Biochemist: Which surface of the target, 6-carboxy-5,6,7,8-tetrahydropterin synthase from Phycisphaerae, does this 82-residue minibinder cover?

The target: MDGPLSYTRNMFELEVSHRFSAAHAVTVGGVREELHGHDWRVTVTVRGPRLDEEDLLVDFHVVETSLKDVVAPFSGRTINGVPPFDRLHPTAERIAEHVATRLDPTIPEGCEIASVAVEEAPGCIARWLPAPK

The starting binder: MTKEEVQAVLEREGHFREAAEFMRETPARAEKEVPLETEDASFELFYLKAGDSRLVMVPAREHGSDEEKHFFFNLDPEGRVR

The two are predicted to dock like this:
Amino acid sequence: MDGPLSYTRNMFELEVSHRFSAAHAVTVGGVREELHGHDWRVTVTVRGPRLDEEDLLVDFHVVETSLKDVVAPFSGRTINGVPPFDRLHPTAERIAEHVATRLDPTIPEGCEIASVAVEEAPGCIARWLPAPK
Amino acid sequence: MTKEEVQAVLEREGHFREAAEFMRETPARAEKEVPLETEDASFELFYLKAGDSRLVMVPAREHGSDEEKHFFFNLDPEGRVR
Repeated sequence: MDGPLSYTRNMFELEVSHRFSAAHAVTVGGVREELHGHDWRVTVTVRGPRLDEEDLLVDFHVVETSLKDVVAPFSGRTINGVPPFDRLHPTAERIAEHVATRLDPTIPEGCEIASVAVEEAPGCIARWLPAPK
Repeated sequence: MTKEEVQAVLEREGHFREAAEFMRETPARAEKEVPLETEDASFELFYLKAGDSRLVMVPAREHGSDEEKHFFFNLDPEGRVR
């Protein structure tokens, strides 16, 4: 009585969030805005089908530390000019993509980043998702 | 704690004038962190300049609270809040 089909398999997810203050300037509607700051919140969701021998998908502390390290160059600073935002506009979308890219090598085999959400203001969230299969 | 209350503290303590002075002395982009502690709250002041934009970013925490609030003040070249 086996259920070998993948669509019956459950997944586990865990979320880790981190807040930091940073300023940015982007172009909206063809107009470059002046520098302004946000209380940024970044939320990373990791998912996978299997737990380890300690019944963990991944250690929250490891993910949290990695997330903090990725955003540390922005914290308390102007994001414009900090790579890759020396070449790209530091939009919430691009920040989400950057975090996902930088965290991906730190995620254990068998797990993946399900999303990265960047909230630049209450109710203003950009979300990076991996490409559909 | 309100933005108006934080603004008053920073004006009274001379931090907007200090930020404007720092920004005049650094013609390119510039960043400086200044801690400020009062009887009621802890602040971390970030003086940020890029081009003609001048910003003081203020994470703040009231003593006894685990909530951090964030305040933002754009300045003119003389240090006046706009």

Structural biologist: Its four strands cover target Ser21 and Ala22, the stretch from Glu34 to Asp39, and a loop around Gly76 to Asn80. All structures and binding effects we discuss are predicted rather than measured. Each mutant is compared with its parent sequence, the best design up to that point.

Biochemist: Is predicted binding worse or better with S53F and H70Y?

Structural biologist: Far worse. Binder Ser53 hydrogen-bonds to the backbone of target Leu35, and binder His70 to target Ser21 and Asp39. The mutant cannot be placed reliably. Larger rings may crowd these sites, but neither change can be blamed alone.

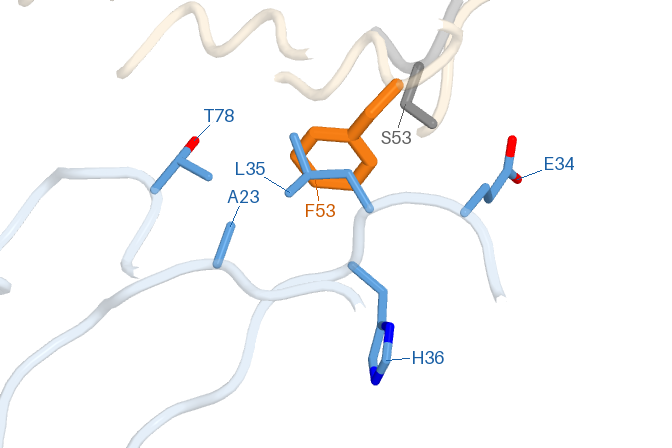
S53F on the parent's pose near target Glu34, Leu35 and His36, with the old side chain gray, the new one orange and target residues blue. These views use one predicted model apiece and draw its polar contacts as dashes; a bond that most other predictions lack is treated as absent in the text.

Biochemist: Do E31Q and R82Y leave modelled binding intact?

Structural biologist: No, they severely impair it. The parent's Glu31 and Arg82 form salt bridges with target Arg77 and Glu34, respectively. Removing both charges may explain why no dependable complex emerges.

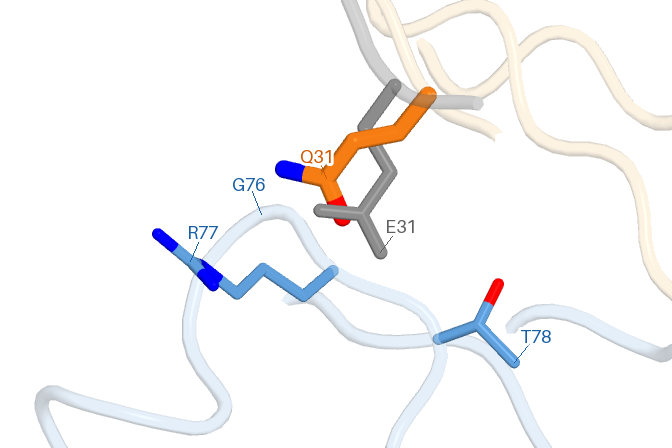
E31Q beside target Gly76, Arg77 and Thr78.

Biochemist: Tell me whether F46S hurts or helps predicted binding.

Structural biologist: It hurts greatly. Binder Phe46, on the second strand, rests against target Gly76. Glycine leaves its backbone exposed for a ring to cover, and serine is probably too small and polar to substitute. The mutant's placement is uncertain.

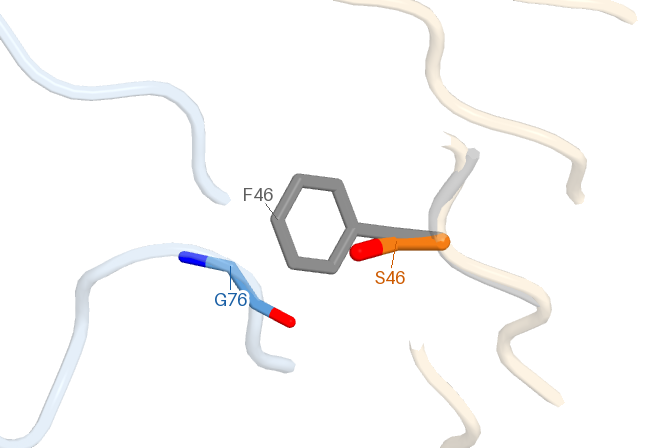
F46S overlaid on the parent's pose at target Gly76.

Biochemist: Is computed binding worse or better with S53D?

Structural biologist: Better, so it joins the parent sequence. Binder Asp53 keeps the bond to target Leu35's backbone, and both it and binder Asn74 now lie against target Glu34. That packing may outweigh bringing like charges together and losing binder Arg29's packing against target Thr78.

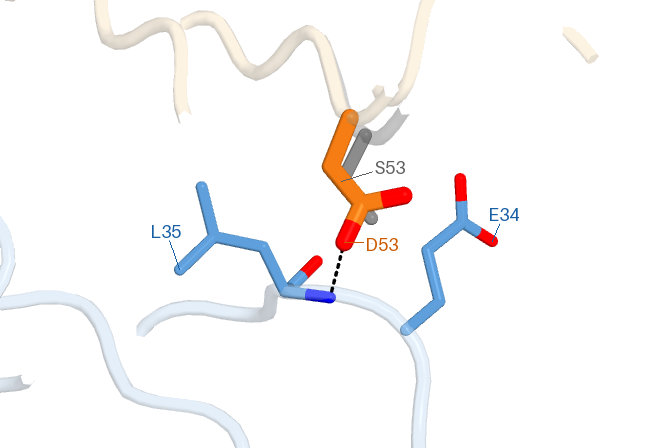
S53D with target Glu34 and Leu35.

Biochemist: Do A50L and F72H leave predicted binding intact?

Structural biologist: Yes, and they improve it, so both carry forward. Binder Ala50 hardly reaches the target, whereas leucine meets target Leu35 and Asn80. Binder His72 retains the phenylalanine's contact with target Gly37 but loses His38. The added nonpolar contact may help, though the two effects are not separated.

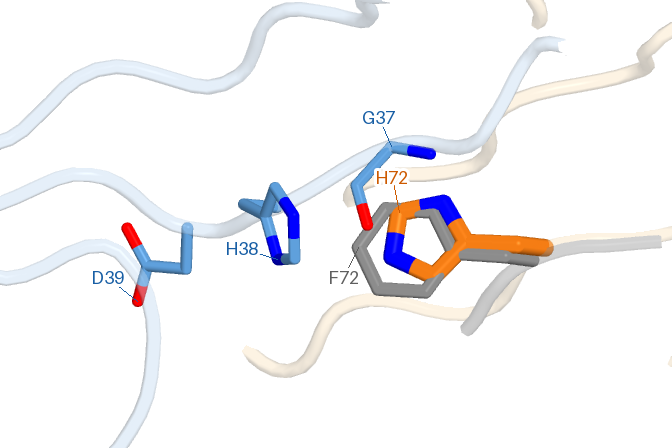
F72H near target Gly37, His38 and Asp39.

Biochemist: Do R29Q and N74L hurt or help in the model?

Structural biologist: They hurt badly. Binder Arg29 bonds to the backbone of target Thr78 and Asn80, while glutamine holds only Asn80. At binder position 74, leucine cannot make asparagine's hydrogen bonds to target Glu34 and the Leu35 backbone. Either change could contribute.

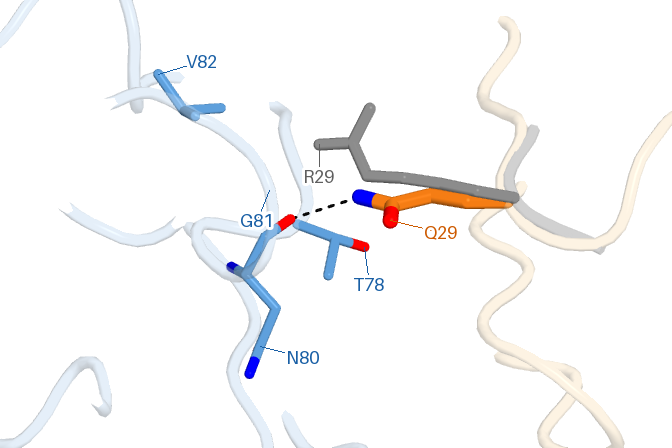
R29Q beside target Thr78, Asn80 and Gly81.

Biochemist: Is binding expected to be worse or better with L50S?

Structural biologist: Much worse. Serine gives up the leucine's packing against target Leu35 and Asn80, and binder Asn74 loses its bond to target Glu34. This suggests the second strand needs nonpolar bulk here.

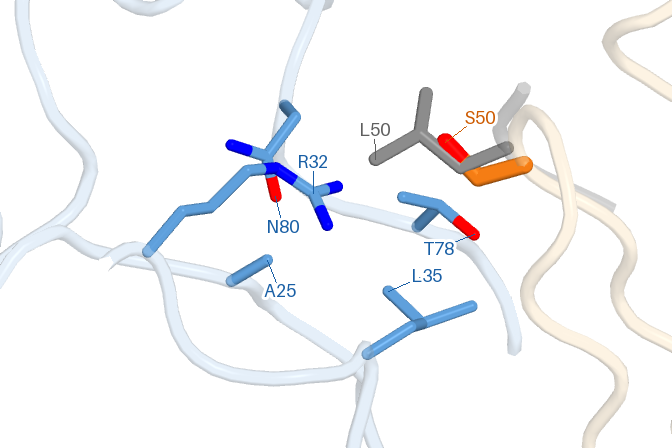
L50S among target Arg32, Leu35 and Asn80.

Biochemist: Does H72Q leave computed binding intact?

Structural biologist: Yes, it improves it, and the parent sequence takes this change. Binder Gln72 still lies against target Gly37 and adds a hydrogen bond to its backbone. That may compensate for changes nearby: binder His70 trades its bonds to target Ser21 and Asp39 for contact with target His38, and binder Glu68 approaches the similarly charged Asp39.

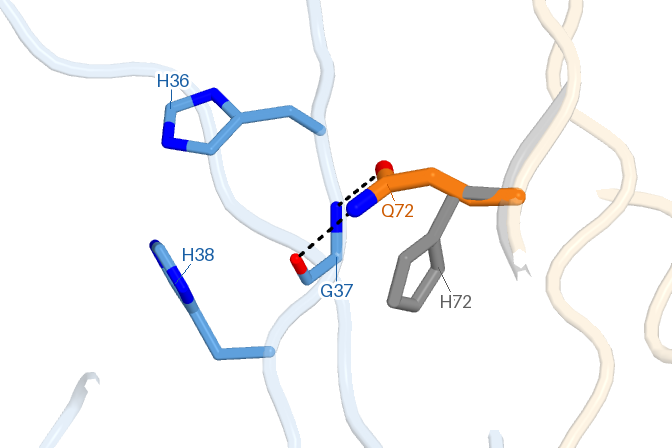
H72Q with target His36, Gly37 and His38.

Biochemist: Say whether F46M with L48I hurts or helps predicted binding.

Structural biologist: It hurts considerably. Binder Met46 still touches target Gly76, but residue 48 switches from target Arg77 to Leu35, and binder Met57 from target Gly76 to Gly37. Together the changes seem to loosen the hold on the Gly76 loop, despite staying hydrophobic.

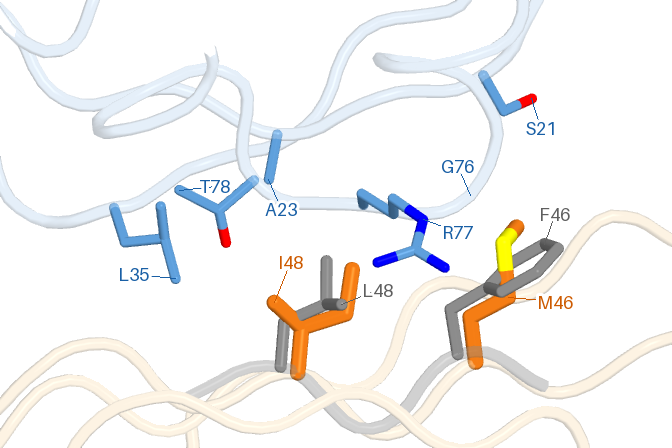
F46M and L48I near target Leu35, Gly76 and Arg77.

Biochemist: Is modelled binding worse or better with M57H?

Structural biologist: Far worse. Binder Met57, on the third strand, spans target Ser21, Ala22, Ala23 and Gly76. Histidine reaches only target Ser21 and Gly37, so a rigid, polar ring probably follows this surface less well than flexible methionine.

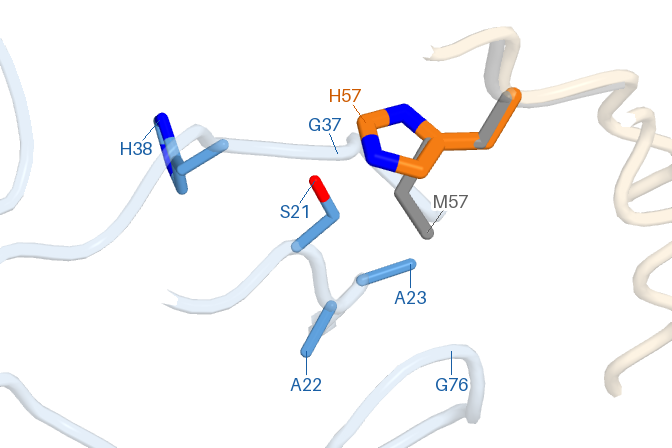
M57H among target Ser21, Ala22, Ala23, Gly37 and Gly76.

Biochemist: Does predicted binding survive E31A intact?

Structural biologist: No, it suffers heavily, and no reliable arrangement is found. Alanine cannot supply binder Glu31's salt bridge to target Arg77 or its bond to the Thr78 backbone. As a lone change, this points to the importance of that first-strand carboxylate.

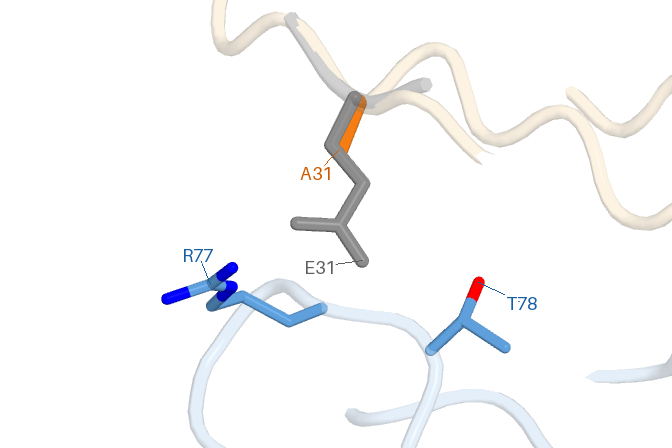
E31A on the parent's pose beside target Arg77 and Thr78.

Biochemist: Is P59Y predicted to hurt or help?

Structural biologist: To hurt, by a wide margin. Binder Pro59 only grazes target Ser21, while tyrosine bonds to target Ser75 and the backbones of Ser21 and Gly76. Binder His70 also exchanges contact with target His38 for a bond to Asp39. These contacts do not explain the decline.

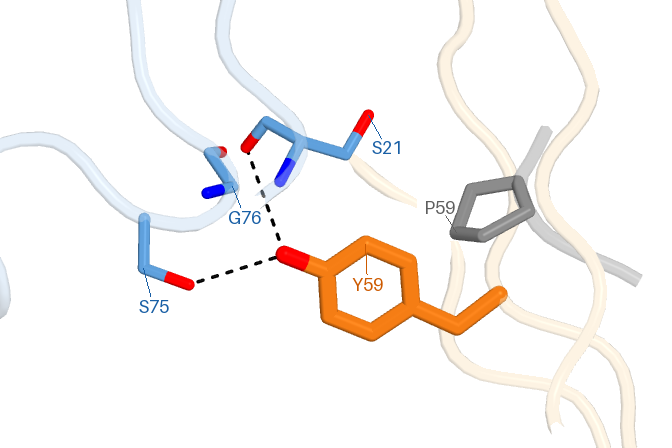
P59Y with target Ser21, Ser75 and Gly76.

Biochemist: Is computed binding worse or better with M57I?

Structural biologist: Much worse. Isoleucine makes no lasting contact where methionine covers target Ser21 to Ala23 and Gly76, and binder Asn74 stops packing against target Glu34. Hydrophobicity alone seems insufficient, since the shorter, branched chain probably lacks the reach.

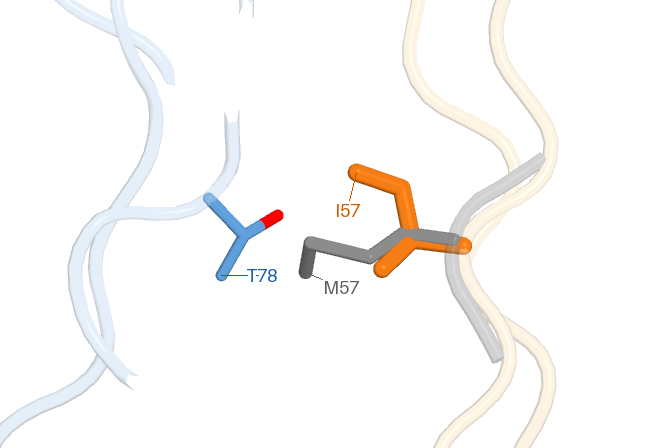
M57I with the parent laid onto the mutant's pose, showing target Thr78.

Biochemist: Do E31G and M57K leave modelled binding intact?

Structural biologist: No, they impair it sharply, leaving the binder's position unresolved. The salt bridge to target Arg77 loses its acid, and a charge replaces the methionine facing target Ala22 and Ala23. Either could be enough.

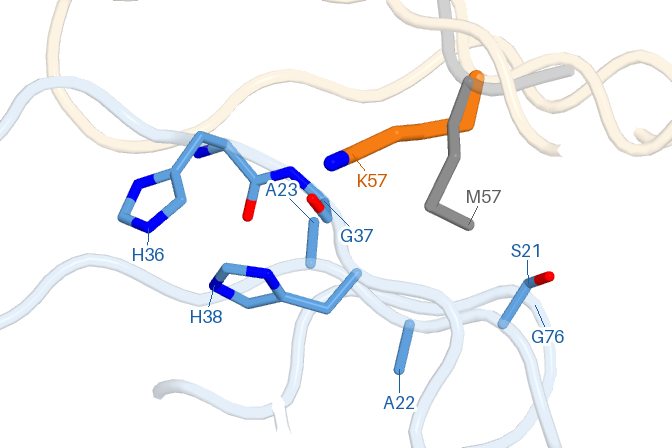
M57K on the parent's pose near target Ser21, Ala22, Ala23 and Gly76.

Biochemist: Tell me whether R29P and M57I hurt or help predicted binding.

Structural biologist: They hurt greatly, and no convincing complex appears. Proline cannot make arginine's bonds to the backbone of target Thr78 and Asn80, and may distort the first strand. However, M57I is already damaging alone, so proline's share is unclear.

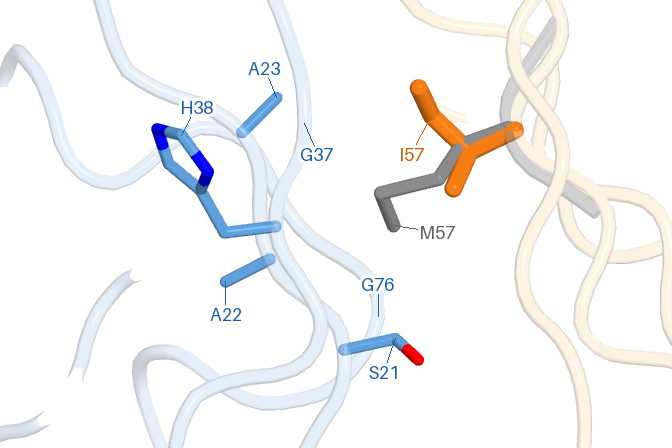
M57I overlaid on the parent's pose at target Ser21, Ala22, Ala23 and Gly76.

Biochemist: Is expected binding worse or better with R29M?

Structural biologist: Neither; it is about the same, and the parent sequence stays. Methionine replaces arginine's hydrogen bonds with packing against target Thr78 and Gly81, while binder Pro59 settles against target Ser21. Those bonds appear replaceable, which casts suspicion on N74L in the earlier pair without isolating it.

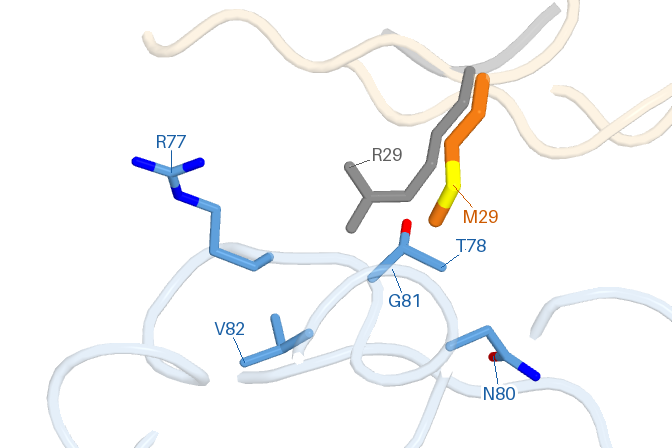
R29M beside target Thr78, Asn80 and Gly81.

Biochemist: Do L55Q and Q72N leave predicted binding intact?

Structural biologist: No, they impair it. Binder residue 55 keeps contact with target Leu35 but loses His36. Binder Asn72 preserves the bond to target Gly37's backbone and touches His36 itself. A polar residue at 55 may be the cost, but the pair leaves that unsettled.

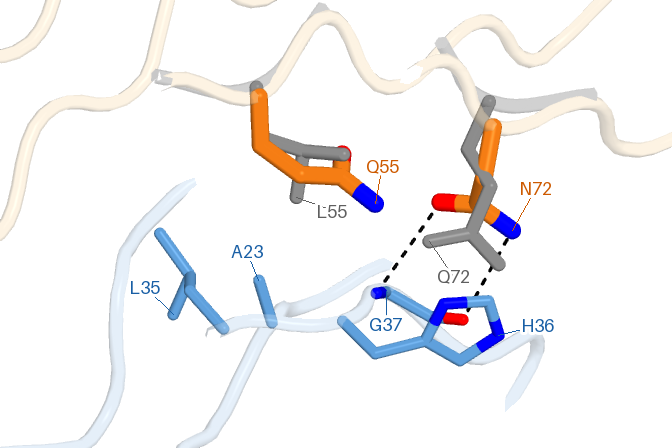
L55Q and Q72N near target Leu35, His36 and Gly37.

Biochemist: Does R29L hurt or help in the model?

Structural biologist: Neither, so the parent keeps Arg29. Like methionine, leucine rests against target Thr78 and Gly81, apparently offsetting the lost bonds to the target backbone.

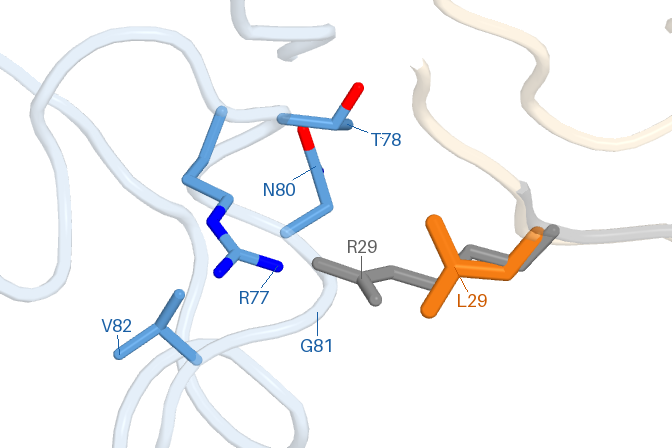
R29L with target Thr78, Asn80 and Gly81.

Biochemist: Which design comes out best overall?

Structural biologist: The one carrying A50L, S53D and F72Q relative to the start. Its predicted binding is far better, and its interface is modelled with confidence.

Its sequence: MTKEEVQAVLEREGHFREAAEFMRETPARAEKEVPLETEDASFELFYLKLGDDRLVMVPAREHGSDEEKHFQFNLDPEGRVR

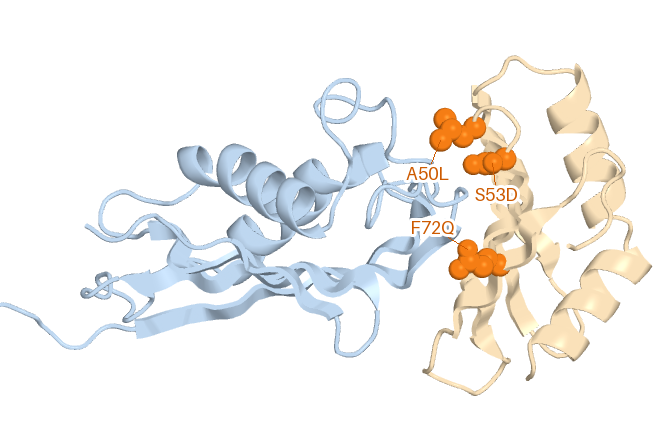
The whole final complex, with the target pale blue, the binder pale orange and side chains that differ from the start as orange spheres.

Biochemist: What does this target want from a binder?

Structural biologist: The predictions favor an acid at binder position 31 facing target Arg77, an aromatic ring at 46 over target Gly76, leucine at 50 against target Leu35 and Asn80, and long, flexible methionine at 57 across target Ser21 to Ala23. They also favor side chains that hydrogen-bond to the target backbone: binder Asp53 to Leu35, and binder Gln72 to Gly37. Binder Leu48, Leu55, His70, Asn74 and Arg82 look worth keeping, though that evidence comes only from paired changes. Position 29 accepts arginine, methionine or leucine.

They disfavor shrinking binder residues 46 or 50 to serine, removing the acid at 31, putting histidine or isoleucine at 57, and placing tyrosine at 59, even though it adds hydrogen bonds.